# Tracing substitutions in a minibinder against Nocardia SCP2

Target, stress response protein SCP2 from Nocardia: MSDASTEVLLDDFENKGRWELGGDGASKTHLTTFAEGAPGKRPGVYADGAAGADHRALVLLIRSATEDLEVDLVAKPGRGFAVPGKLGALNLWVRSPHASIEISADLGEEARDLLLGTVSADGEWQRVQGRPGDPIAEAALLGLQIRLTEVIKREGEVMILLDDLTAHIEP

Starting binder, 67 residues: MKRRVYIKSENAKESLIRELKHHGFVPRRLSKNTYVIEYDEDEDPFFLLELKFIVAHYPGAEIIRIE

A model of the two together, with the target as the first chain:
Amino acid sequence: MSDASTEVLLDDFENKGRWELGGDGASKTHLTTFAEGAPGKRPGVYADGAAGADHRALVLLIRSATEDLEVDLVAKPGRGFAVPGKLGALNLWVRSPHASIEISADLGEEARDLLLGTVSADGEWQRVQGRPGDPIAEAALLGLQIRLTEVIKREGEVMILLDDLTAHIEP
Amino acid sequence: MKRRVYIKSENAKESLIRELKHHGFVPRRLSKNTYVIEYDEDEDPFFLLELKFIVAHYPGAEIIRIE
Repeated sequence: MSDASTEVLLDDFENKGRWELGGDGASKTHLTTFAEGAPGKRPGVYADGAAGADHRALVLLIRSATEDLEVDLVAKPGRGFAVPGKLGALNLWVRSPHASIEISADLGEEARDLLLGTVSADGEWQRVQGRPGDPIAEAALLGLQIRLTEVIKREGEVMILLDDLTAHIEP
Repeated sequence: MKRRVYIKSENAKESLIRELKHHGFVPRRLSKNTYVIEYDEDEDPFFLLELKFIVAHYPGAEIIRIE
């Protein structure tokens, strides 16, 4: 009968226009998209009725990448993602075939560095999830922070693909 | 500096060409299985990286020459 939490879509990465690059790796990074996104994407799964007809992922292309490089996706001014209700978890699909990475979310003063997870450089799509200690009412997602923990591509030419940023909303 | 990238595609895949065009590339067909893309290296420092990324996702396609 009653659900413990509700999953809503925050960004399907249909277009890159809501984001800008930050961090010390911003000048080495290009935002683009690609025709294939994360597996298991299901239109209409999310509580707000969001359904992605697109199948594109957001892509960060990084040149001359090195260990500990940080690239941020920063919501453009006035374009932050308001999270309805109480935020219990953030989820993100990630594929990073050329580097192991650590991904965190910037939720403002409530949680500047909420860890979503780590993704190994094995080429597989993985879903990461970060949970704040207590659910955050009226949360706003301001950005995503990606730190390269290991770069295995010889010339540092790295791709990182992101898809379907969702939130679990607590009652 | 103007550069030319030559791409071989054994099957002349429509999906590869569509994706290239979506990214703003302008491939010109030279022969049955060969395309060329011209770009200005000074205007777009990520051009080749993005092109390599796209081509890598299409089996049977490869960059064969850059000049």

The site lay mostly on the target's strands, where hydrophobic Phe34, Val59, Leu61 and Met159 were accompanied by polar His30 and Thr32 and charged Arg56, Arg63 and Glu157. The binder met it with two helices and nearby loops.

All structures and outcomes here came from computation, not measurement, and real binding may differ. Each step modified the best design so far, called the reference.

## 1. E19D and Y58M

Adding E19D and Y58M was predicted to make binding far weaker. Binder Glu19, in the first helix, had formed a salt bridge with target Arg56, and both it and binder loop residue Tyr58 had touched target Phe34. The variant could not be placed reliably, and the starting design remained the reference.

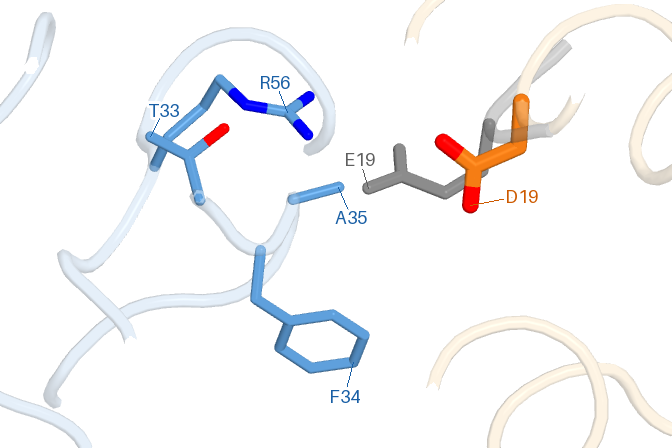
E19D near target Thr33, Phe34, Ala35 and Arg56, with the old side chain gray, the new one orange and target residues blue. Only one of the repeated predictions is pictured each time, with dashes for its possible hydrogen bonds; the description keeps to bonds found in a majority of the models.

## 2. A12N and F53N

With A12N and F53N, the complex was expected to form far less readily. Binder Ala12, in a loop, had no lasting contact, whereas Phe53, in its second helix, had covered target Phe34, Val59, Leu61 and Met159. No dependable arrangement emerged, plausibly because small, polar asparagine suited that hydrophobic patch poorly.

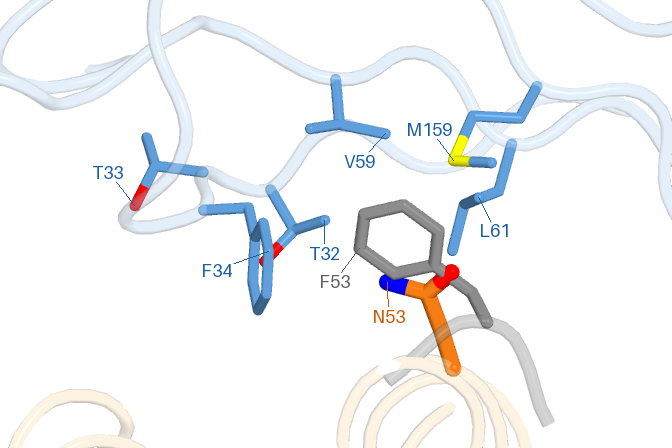
F53N beside target Phe34, Val59, Leu61 and Met159.

## 3. E19D and E50M

Here is what E19D and E50M did: they sharply lowered predicted affinity. Binder Asp19 kept the salt bridge to target Arg56 but no longer reached Phe34. In the binder's second helix, Met50 touched target His30 and Leu61 but lacked glutamate's hydrogen bonds to His30 and Thr32. Either loss may have outweighed the contacts gained elsewhere.

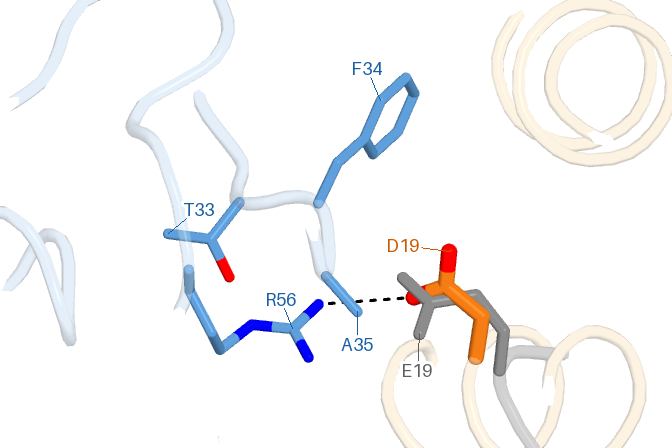
E19D beside target Phe34 and Arg56.

## 4. E19N and L49V

Introducing E19N and L49V greatly reduced computed affinity. Asparagine removed the charge that had paired with target Arg56. Valine, shorter and less suited to helices, replaced a second-helix leucine that had rested against target Leu61, Arg63 and Glu157. Both could have mattered, but the variant's placement was uncertain.

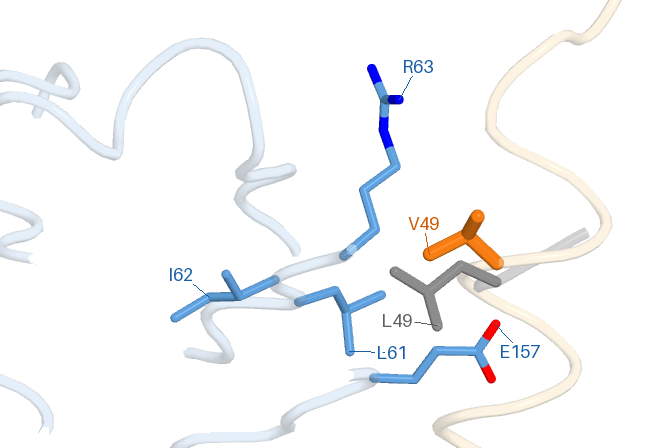
L49V beside target Leu61, Ile62, Arg63 and Glu157.

## 5. H22F and A56Y

In the H22F and A56Y variant, modelled binding was stronger than in the reference. Phe22, in the binder's first helix, lay against target Arg56 as histidine had. Tyr56, in its second helix, reached target Met159, where alanine had made no steady contact. The added packing may have helped, though neither substitution was tested alone. Both were carried forward in the new reference.

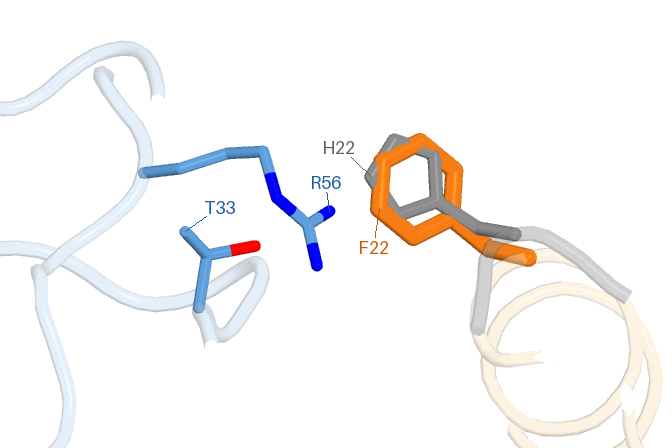
H22F beside target Thr33 and Arg56.

## 6. E19D and Y58M

As a result of E19D and Y58M on this new background, much predicted affinity was lost. In the reference, binder Glu19 engaged target Phe34 and Arg56 and hydrogen-bonded to the Ala35 backbone, while binder Tyr58 touched Phe34. Neither replacement held a steady contact. Binder His23 also lost contacts with target Thr32 and Thr33, suggesting a loosened first helix.

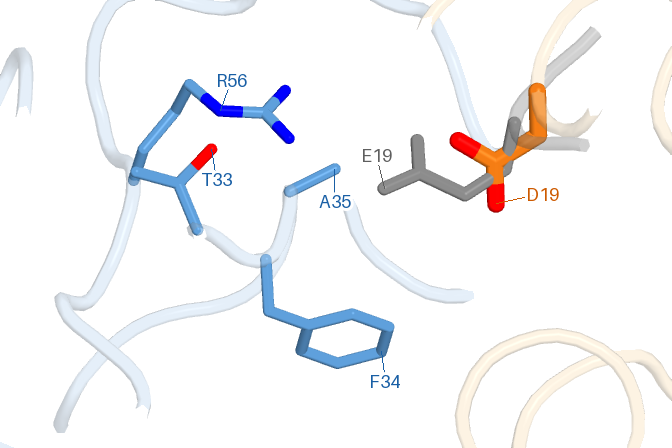
E19D near target Phe34, Ala35 and Arg56.

## 7. E19D and F53N

Adding E19D and F53N was expected to weaken binding greatly. Both shortened side chains that had met target Phe34, and F53N also removed a ring from the hydrophobic patch. Lost packing was a likely cause, although no trustworthy complex was available to inspect.

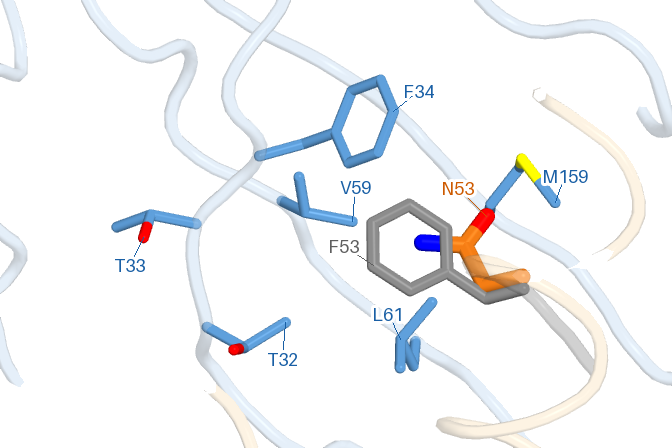
F53N, overlaid on the earlier design's pose, near target Phe34, Val59, Leu61 and Met159.

## 8. K52R and F53Q

With K52R and F53Q, the complex was predicted to form much less readily. Arg52, in the binder's second helix, preserved lysine's salt bridge to target Glu157. Binder Gln53 gained a hydrogen bond to the target's Thr33 backbone and still touched Leu61, but lost Phe34, Val59 and Met159. The polar bond apparently could not replace broad hydrophobic coverage.

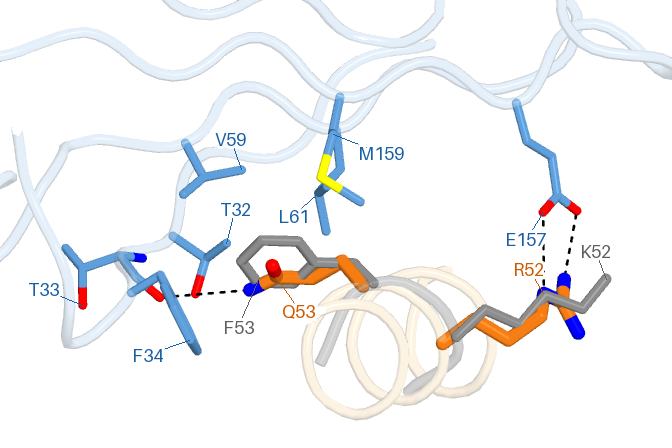
F53Q and K52R near target Thr33, Phe34, Leu61 and Glu157.

## 9. S15A and I66V

Here is what S15A and I66V did: they left computed affinity about unchanged. Neither binder position, in the first helix and fourth strand respectively, steadily touched the target before or after, which probably explained the tolerance. The reference was kept.

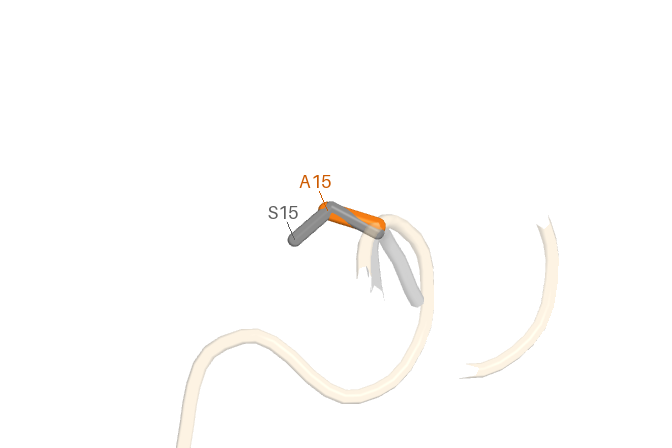
S15A, with no target residue near enough to draw.

## 10. S9A and Y58M

Introducing S9A and Y58M lowered predicted affinity steeply. Position 9, in the binder's first strand, made no steady contact either way, and binder Met58 still touched target Phe34. Binder Leu49 lost target Ile62, but that also happened in step 9, so the contacts did not explain this drop.

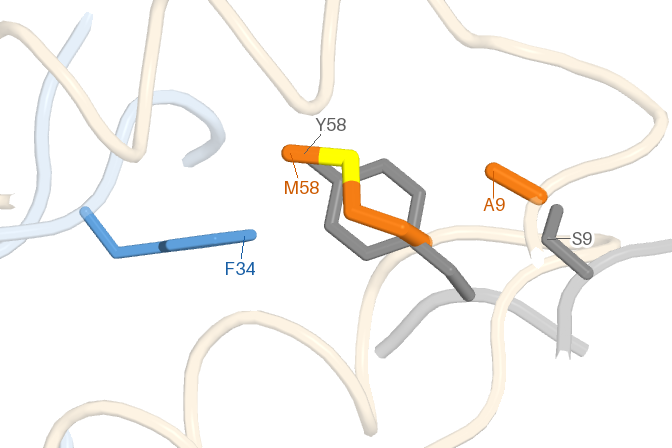
Y58M and S9A, shown with target Phe34.

## 11. F22E and E50H

In the F22E and E50H variant, modelled binding was far weaker than in the reference. Binder Glu22 lost the ring's contact with target Arg56 and formed no salt bridge in return. Binder His50 retained hydrogen bonds to target His30 and Thr32. Lost packing at position 22 or lost charge at position 50 could have been responsible.

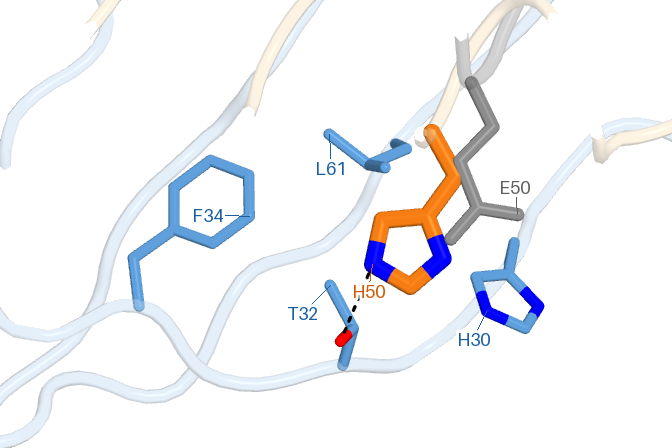
E50H beside target His30, Thr32, Phe34 and Leu61.

## 12. E19R and E50D

As a result of E19R and E50D, computed affinity fell heavily. Binder Arg19 would have faced the like charge of target Arg56, while the shorter binder Asp50 may have struggled to reach target His30 and Thr32. These remained inferences, since the variant found no reliable position.

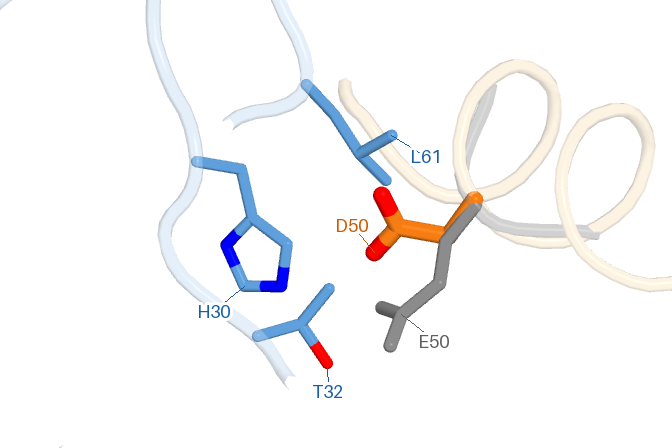
E50D, overlaid on the earlier design's pose, near target His30, Thr32 and Leu61.

## 13. L49N and H57E

Adding L49N and H57E was predicted to make binding much weaker. Binder Leu49 had contacted target Leu61, Ile62, Arg63 and Glu157. His57, in the same binder helix, had touched target Phe34 and Met159 and hydrogen-bonded to Arg95. The new geometry was unresolved, but burying an amide and a charge against hydrophobic residues was probably costly.

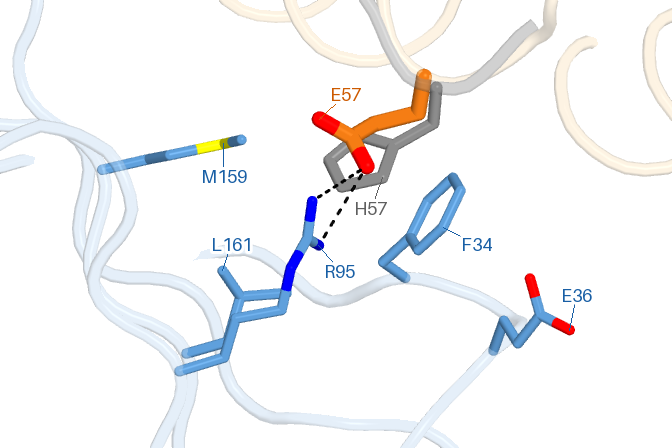
H57E beside target Phe34, Glu36, Arg95 and Met159.

## 14. L49Y and F53S

With L49Y and F53S, the complex was expected to form far less readily. Both original side chains had met target Leu61. Serine likely left the hydrophobic patch uncovered, and tyrosine may have crowded its edge, though no convincing arrangement emerged to check this.

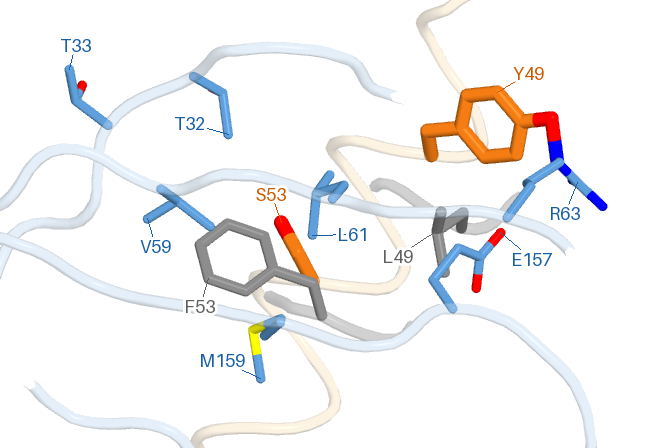
F53S and L49Y near target Val59, Leu61, Arg63 and Met159.

## 15. K52Y and F53L

Here is what K52Y and F53L did: they kept predicted affinity roughly level. Binder Leu53 still covered target Phe34, Val59, Leu61 and Met159, suggesting that hydrophobic bulk mattered more than aromaticity. Binder Tyr52 traded the salt bridge with target Glu157 for packing against Met159, so compensation between the substitutions was also possible. Neither was retained.

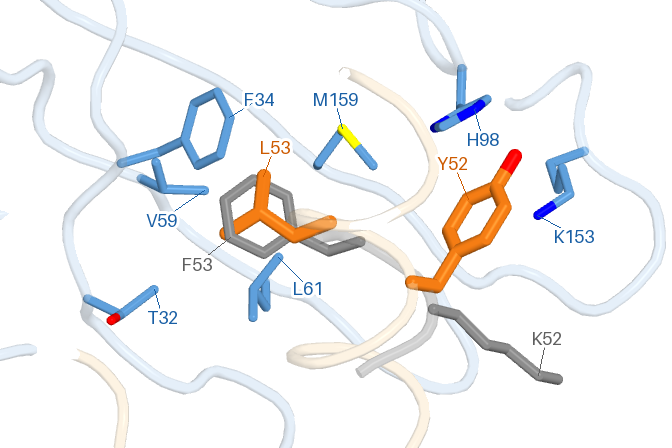
F53L and K52Y near target Phe34, Val59, Leu61 and Met159.

## 16. F46W and H57L

Introducing F46W and H57L raised predicted affinity. Trp46, in the binder's second helix, laid a larger ring against the same target residues as phenylalanine: Lys28, Thr29, His30 and Arg63. Binder Leu57 gave up the hydrogen bond to target Arg95, kept Phe34 and Met159, and added Glu36. Better nonpolar packing at either position may have helped, and both substitutions entered the reference.

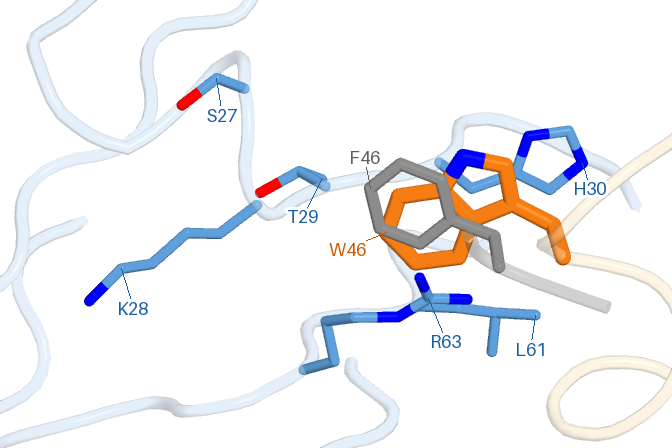
F46W beside target Lys28, Thr29, His30 and Arg63.

## What the predictions favored

The best design carried H22F, F46W, A56Y and H57L and was predicted to bind far better than the start, with a confidently modelled interface.

Final sequence: MKRRVYIKSENAKESLIRELKFHGFVPRRLSKNTYVIEYDEDEDPWFLLELKFIVYLYPGAEIIRIE

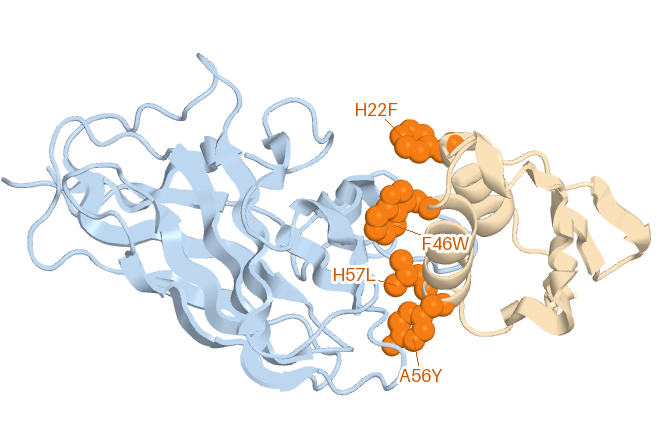
The final complex, with the target pale blue, the binder pale orange and side chains changed from the start as orange spheres.

The predictions favored hydrophobic coverage of target Phe34, Leu61 and Met159 by the binder's second helix: phenylalanine or possibly leucine at 53, supported by Leu49, Ile54, Tyr56 and Leu57. Around this, they favored binder Phe22 against target Arg56 and binder Trp46 near target His30, although these arrived in pairs with Tyr56 and Leu57 respectively.

The preferred polar contacts came from binder Glu19, reaching target Arg56 and Ala35, and binder Glu50, hydrogen-bonding to target Thr32. Every pair that replaced either glutamate, put a polar residue at 53, or changed Leu49 fared far worse, as did those containing Y58M, F22E or H57E. Though none was tested alone, the predictions favored avoiding these changes and keeping a hydrophobic center flanked by aromatic rings and full-length glutamates.